Side-chain replacements in a minibinder against RecX

The target was the regulatory protein RecX from Eubacteriales.

Target sequence: MNRSCGEAAVRKLADRMMTAAEMKSFLSGKGYEDEEIRQTILQLREDGYLDDRKYCAEYFVVAFRRNKGKYRVFAELRRKGVDEEIIAAAYEDYADEQPVDETSMAREEAEKVLRLAELTPEDPVPDKIRGRIARRLNSLGYGSGIIYAILEELKRGE

Starting binder sequence: MITKFLVEVEDSKGKKYSGLLVKDDDGIMFTDVFDEKEVEKLEKKKTDSGDVDDYLDEEDKDDLYADLKVYFGIDLNDNELKIKLNKLN

Backbone model:
């Protein structure tokens, strides 16, 4: 290894923001020793270069703009190795300043499915298309209550 | 700009899946295809084909893989998973 662990970490962070777990996996994949990796991550945290709570805050902006529901966004952050308590705390901070209107977001996604099927909100929606909407919203991580509310709007639009 | 793809997937056990992928500037939307008539129409519209790397950036690929897991129960660790994107006219 020609570059120090800290130099490799800083160079990687210049490419993109990372969670502590992602950085650990990257440095381990480069062959650095576990104790050296641990010390590097501690230093990066002290210097503010690694901050999982800040990572979550920025992740929420992008993820909710793509109309992902809360359950999916949390699952994605857990997959990136962020601790559950950090995700929850960061979400509380985010939602206090930027309320997450999952119903409005889910409605937008349902309307995309309708447009793809060449339907308007005022058209009767066939069971096949209602099923597509439900599965799409479930895939995006919306809860069943949100999904049922959106599907109920379609019946009323008859 | 909206681009549509017929997505064809085959797992390591030879099971096949298909669906419609719509890509725009904001991301991707995946949905499964329900009946033979609809699939037949899509087959007639194919123009160009490739793998996920040919058409999707890393964020869109991650979203597609997540959708495939939810829709089809696909094991994302399956090294023999085959995914083909057929661009639609």
């Amino acid at each position: 290894m020609n570059r120090s662990c800290g130099e490799a970490a800083v160079r990687k962070l210049a490419d993109r923001m990372m969670t502590a777990a992602e950085m650990k996996s990257f440095l381990s994949g480069k062959g650095y020793e576990d104790e050296e990796i641990r010390q590097t991550i501690l230093q990066l945290r002290e210097d503010g270069y690694l901050d999982d709570r800040k990572y979550c805050a920025e992740y929420f902006v992008v993820a909710f703009r793509r109309n992902k529901g809360k359950y999916r966004v949390f699952a994605e952050l857990r997959r990136k190795g962020v601790d559950e308590e950090i995700i929850a705390a960061a979400y509380e901070d985010y939602a206090d300043e930027q309320p997450v209107d999952e119903t409005s977001m889910a409605r937008e996604e349902a309307e995309k499915v309708l447009r793809l099927a060449e339907l308007t909100p005022e058209d009767p929606v066939p069971d096949k298309i209602r099923g597509r909407i439900a599965r799409r919203l479930n895939s995006l991580g919306y809860g069943s209550g949100i999904i049922y509310a959106i599907l109920e709007e379609l019946k009323r639009g008859e | 700009m909206i681009t549509k793809f017929l997505v064809e997937v085959e797992d390591s056990k030879g099971k096949k899946y298909s669906g419609l992928l719509v890509k725009d500037d904001d991301g991707i939307m995946f949905t499964d295809v329900f009946d033979e008539k609809e699939v037949e129409k899509l087959e007639k519209k194919k123009t160009d084909s490739g793998d996920v790397d040919d058409y999707l950036d890393e964020e869109d690929k991650d979203d597609l893989y997540a959708d495939l897991k939810v829709y089809f129960g696909i094991d994302l660790n399956d090294n023999e998973l085959k995914i083909k994107l057929n661009k639609l006219n």

All structures and binding outcomes described here were computed, not measured.

1. F30W+F34T+Y71Q made predicted binding far weaker than that of the starting design, which remained the reference, the best design so far. Binder F34 had rested against target K128, R132 and R135, while F30 only grazed R136. Binder Y71 had lain against R135 and S139 and hydrogen-bonded to the R136 backbone. The variant could not be placed reliably. Lost aromatic packing may have contributed, but no single replacement could be blamed.

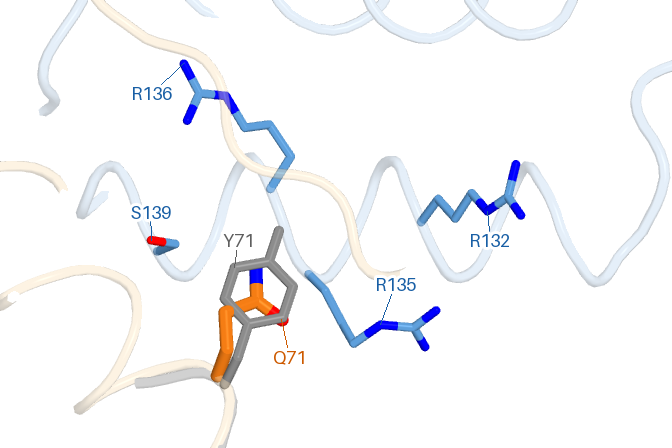
Binder Y71Q near target R132, R135, R136 and S139, with the old side chain gray, the new one orange and target residues blue. These views use one predicted model apiece and draw its polar contacts as dashes; the discussion ignores those that don't recur across predictions.

2. D67F was predicted to impair binding severely. From the binder's second helix, D67 had formed salt bridges with target R72 and R136 and a hydrogen bond with S139. A phenyl ring can supply none of these, and no dependable complex emerged, probably because a bulky nonpolar group now faced arginines that had been paired with a carboxylate.

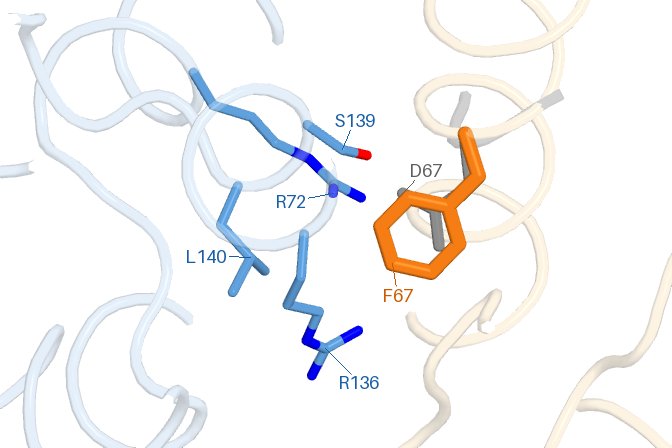
Binder D67F with target R72, R136, S139 and L140.

3. With D67N, predicted affinity decreased sharply. Asparagine kept the size of aspartate and could still form hydrogen bonds, but it had no charge to offer target R72 and R136, and the binder's placement became uncertain. So large an effect from so similar a side chain suggested that the negative charge itself mattered here.

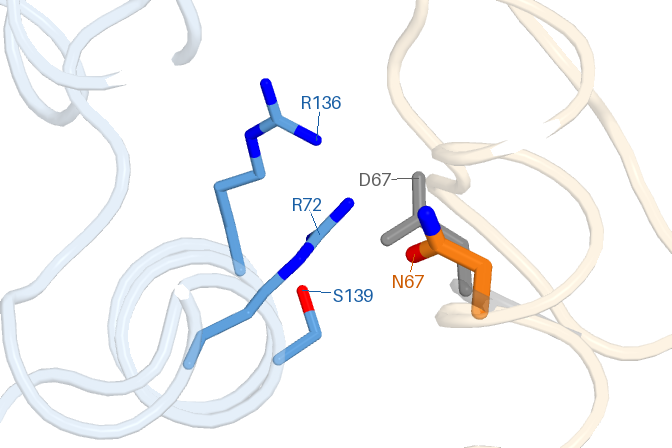
Binder D67N beside target R72, R136 and S139.

4. The D26W+D63E+L76D variant was expected to be a much weaker binder. D63, on the binder's second helix, had paired with target R66, K68 and R72, close to the like-charged E76. In the binder's loops, D26 had only brushed R66, and L76 had no persistent partner. A longer acid at 63 might have fitted that charged cluster poorly, but without a credible bound structure this could not be separated from the loop replacements.

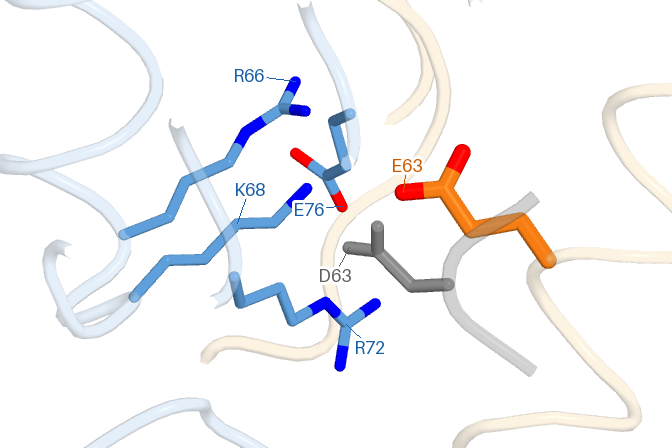
Binder D63E among target R66, K68, R72 and E76.

5. M29Q+F30L+V70G was expected to hurt binding greatly. M29, on the binder's third strand, had nestled against target K112, L116 and R136. Its neighbor F30 had little contact, and V70 on the second helix had leaned on target S139. No clear binding mode survived. A polar amide may have suited the hydrocarbon surface around position 29 poorly, and glycine may have loosened the helix, though neither effect was isolated.

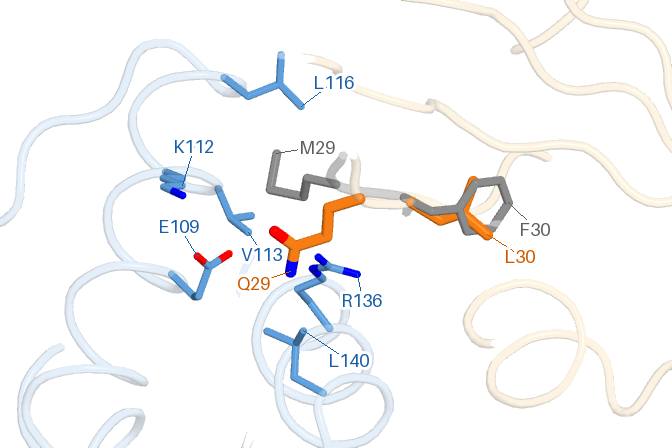
Binder M29Q+F30L laid onto the earlier design's pose, with target K112, V113, L116 and R136.

6. Predicted binding was weaker with F34W+D35Y+E38D. Binder D35 had formed a salt bridge with target K128, and E38 on the first helix had reached K128 and R132, both of which also touched binder F34. The step enlarged the ring, removed one acid and shortened the other. The new geometry was unresolved, so poorer pairing with this basic patch was only an inference.

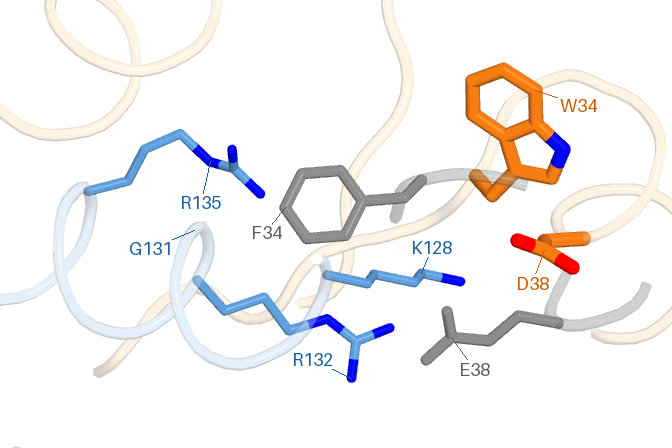
Binder F34W+E38D with target K128, G131, R132 and R135.

7. D67E brought a large decrease in predicted affinity. The charge was preserved, yet the binder no longer settled into a trustworthy position. The extra methylene presumably pushed the carboxylate out of the spot where aspartate had met target R72, R136 and S139 together. Taken with steps 2 and 3, this pointed to a need for both negative charge and short reach.

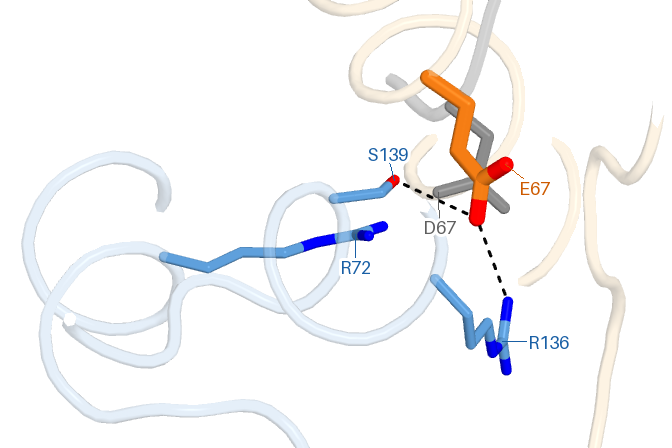
Binder D67E near target R72, R136 and S139.

8. V70L+Y71D+L76E was predicted to impair binding heavily. Binder V70 and Y71 had both covered target S139, with the tyrosine extending to R135 and the R136 backbone, while L76 made no lasting contact. The variant had no reliable fit. Although the nearby target surface was basic, a short, charged aspartate at 71 may have been a poor substitute for a side chain that supplied packing.

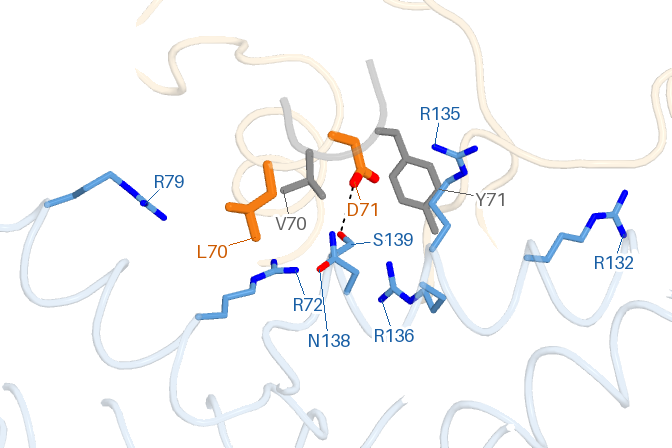
Binder V70L+Y71D with target R135, R136, N138 and S139.

9. For G27D+E38S+D67E, predicted binding was much weaker. Binder G27 had only skimmed target R66, but serine at 38 gave up the charge that paired with target K128 and R132, and the complex was left poorly defined. Since D67E alone had already caused a large predicted loss, this step said little about the other replacements.

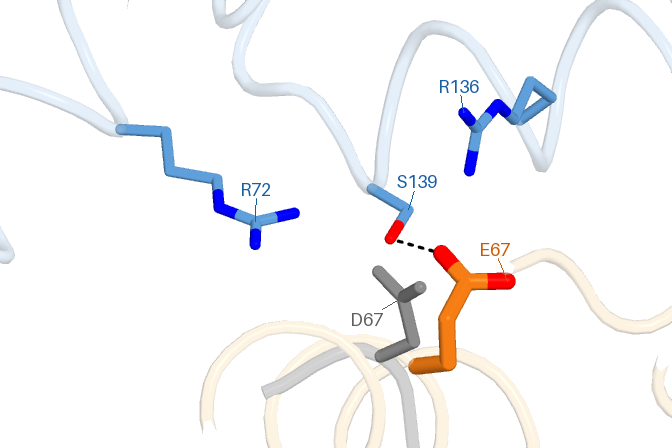
Binder D67E alongside target R72, R136 and S139.

10. E38L+D60E+Y71F gave what was expected to be a far weaker binder. Leucine removed the acid facing target K128 and R132, glutamate lengthened the one paired with target R66, and phenylalanine lacked the hydroxyl that had probably bonded to the target's R136 backbone. Separate parts of the interface changed at once, and no convincing arrangement remained to show which mattered most.

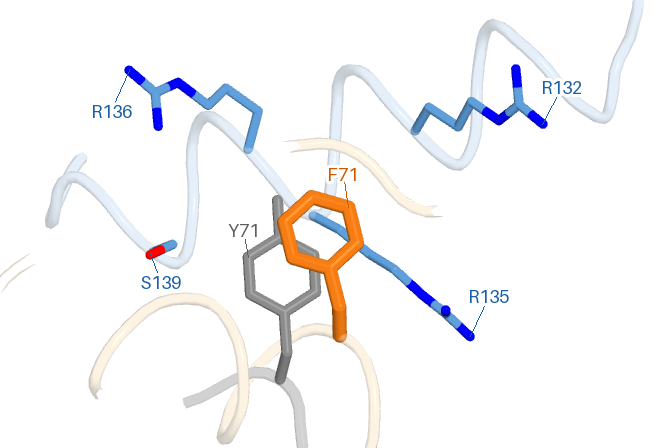
Binder Y71F with target R132, R135, R136 and S139.

11. Predicted affinity fell steeply with D35I+D60T+Y71F. Binder D35 and D60 had formed salt bridges with target K128 and R66, respectively, and both became neutral in a variant that could not be positioned with confidence. Losing acids against so basic a surface was a plausible cause. Y71F was shared with the previous step, but its own effect remained unknown.

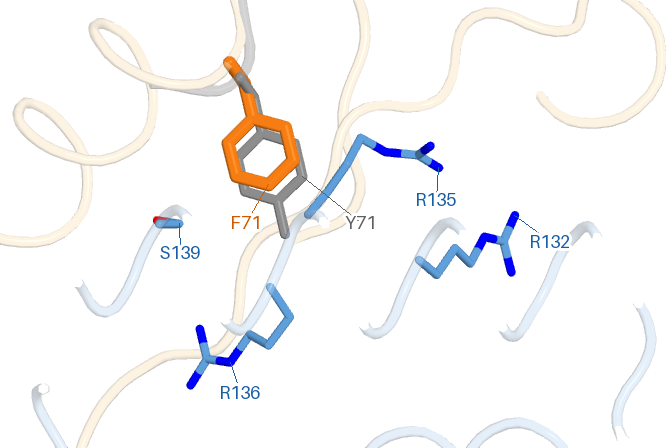
Binder Y71F beside target R132, R135, R136 and S139.

12. E38L on its own was expected to hurt binding badly. Leucine suits a helix well, but it could not replace the glutamate's salt bridges to target K128 and R132, and no well-defined complex was found. This singled out binder E38 as a likely anchor, and its loss could have been enough to explain step 10.

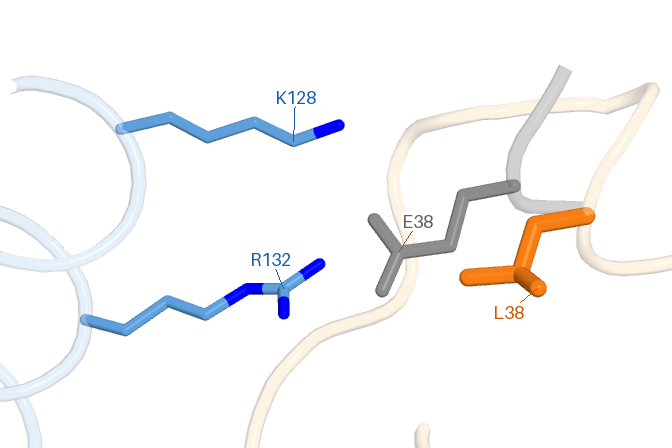
Binder E38L with target K128 and R132.

13. D48E+V70K was predicted to improve binding, and the variant became the reference. Binder position 48, on the fourth strand, had no regular target contact before or after. At 70, valine had touched target S139, whereas lysine lay against both N138 and S139. Its long hydrocarbon stem may have covered more surface, since it formed no salt bridge, but the two replacements were not tested apart.

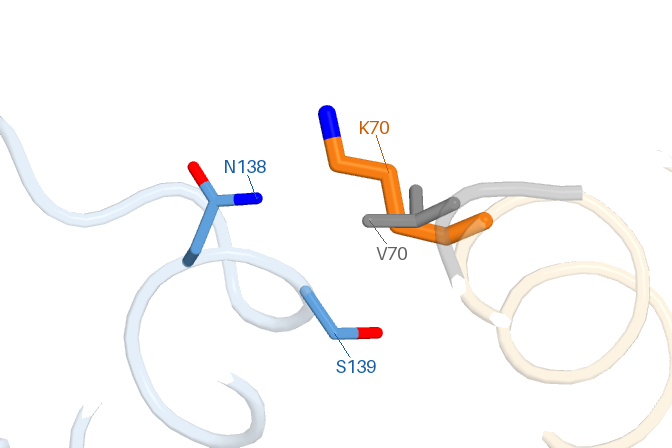
Binder V70K with target N138 and S139.

14. K69S increased predicted affinity and was carried forward. Neither lysine nor serine at this position on the binder's second helix engaged the target consistently, although binder D32 gained packing against target R135 elsewhere. Removing a positive charge may have eased the approach to a basic surface, but the local contacts did not explain the gain.

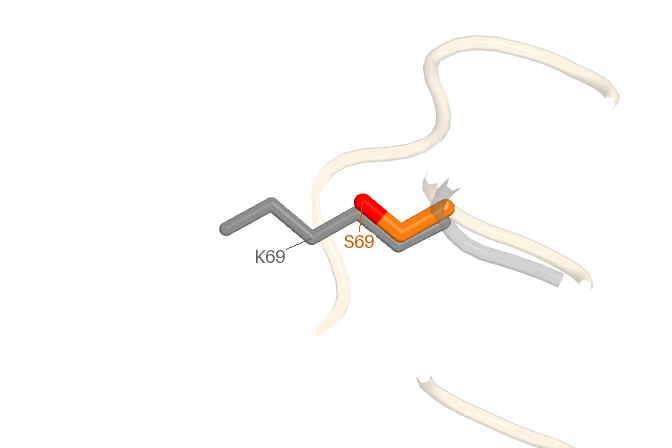
Binder K69S, with no target residue close enough to be drawn.

15. L76E left predicted binding essentially unchanged. The binder's loop leucine had lacked a stable partner, and glutamate reached target R79 to form a salt bridge. Such a pair at the edge of an interface may do little more than repay the cost of displacing water from both charges. The reference kept L76.

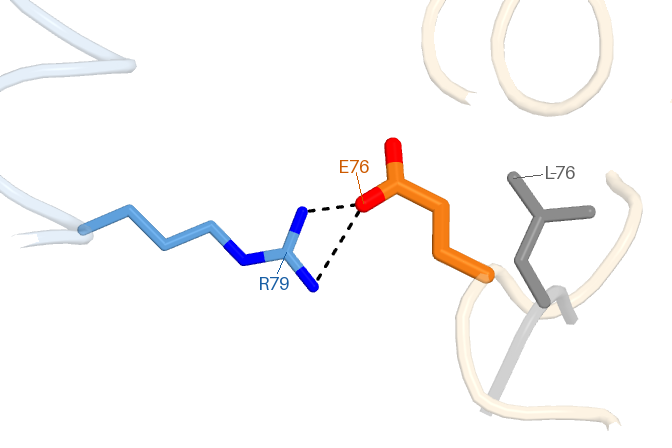
Binder L76E with target R79.

16. Predicted binding was stronger with K15N+S18N+T31V, which became the new reference. Binder positions 15 and 18, on the second strand, made no sustained contact in either form. On the third strand, T31 had grazed target L116, and valine lightly touched V113 as well, while binder D32 gained a backbone hydrogen bond to target R132. Exchanging a hydroxyl for a methyl plausibly suited this nonpolar patch, though the asparagines could also have contributed.

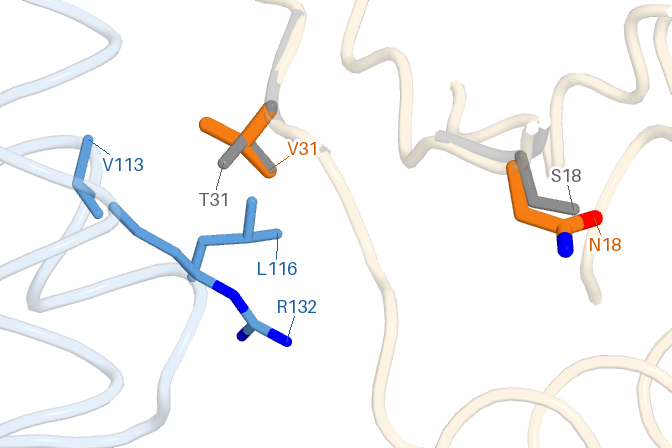
Binder S18N+T31V with target V113, L116 and R132.

17. M29L was predicted to weaken binding drastically and was not kept. Binder M29 had fitted against target K112, L116 and R136, and with leucine the bound arrangement became uncertain. Hydrophobicity alone was apparently insufficient. The site seemed to favor a side chain that was slender and flexible as well as nonpolar, which would also fit the result with glutamine in step 5.

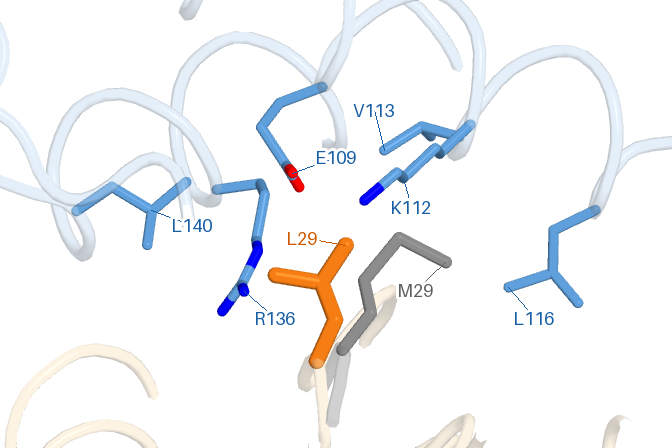
Binder M29L laid onto the earlier design's pose, with target K112, V113, L116 and R136.

18. D24E+K41E+Y71I was expected to help binding, and all three replacements were kept. Binder positions 24 and 41 had no steady partners before or after, although K41E made the binder more negative. Isoleucine at 71 still touched target S139 but gave up the tyrosine's contacts with R135 and the R136 backbone. Relative to the reference, binder V31 gained packing on target V113, and F34 on R135. The tyrosine was thus dispensable in this setting, and the gain may have come from closer seating, the change in charge, or both.

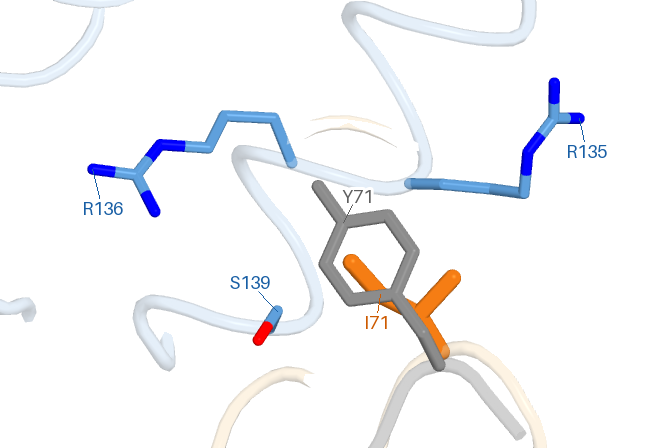
Binder Y71I with target R135, R136 and S139.

The best design overall was the one from step 18, which carried K15N+S18N+D24E+T31V+K41E+D48E+K69S+V70K+Y71I. Its predicted binding was far stronger than that of the start, and its interface was modelled with confidence.

Final binder sequence: MITKFLVEVEDSKGNKYNGLLVKEDDGIMFVDVFDEKEVEELEKKKTESGDVDDYLDEEDKDDLYADLSKIFGIDLNDNELKIKLNKLN

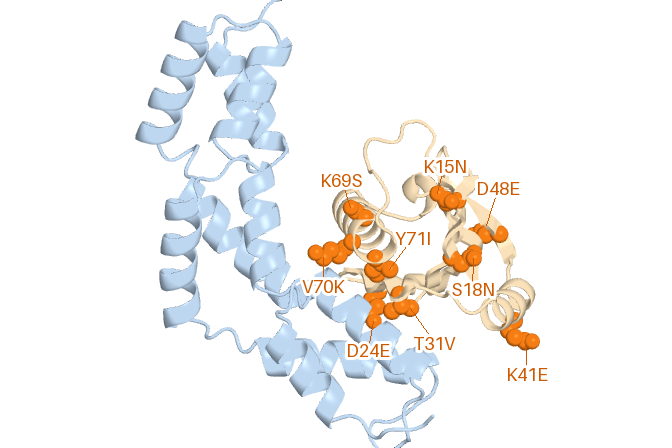
The whole final complex, with the target pale blue, the binder pale orange and the side chains that differ from the start as orange spheres.

Against this target, the predictions favored precisely placed acids. The clearest cases were binder D67, facing target R72, R136 and S139, and binder E38, facing K128 and R132. In the final model, binder D63 also paired with target R66, K68 and R72, E59 and D60 with R66, D32 with R135, and D35 with K128, though none of these was tested alone.

The predictions also favored a nonpolar strand face, with binder M29 against target K112, V113, L116 and R136, supported by binder L20 and V22 on L116 and by V31 on V113. Binder F34 lay against target R135. Near target N138 and S139, the best design used the aliphatic bulk of lysine at 70 and isoleucine at 71. Several gains coincided with removing binder lysines that had no steady contact, which hinted at a preference for less positive charge outside the interface.

The changes to avoid, by these predictions, were altering the charge or length of binder D67, making E38 nonpolar, and putting a branched leucine in place of M29. An added peripheral salt bridge brought no clear predicted benefit.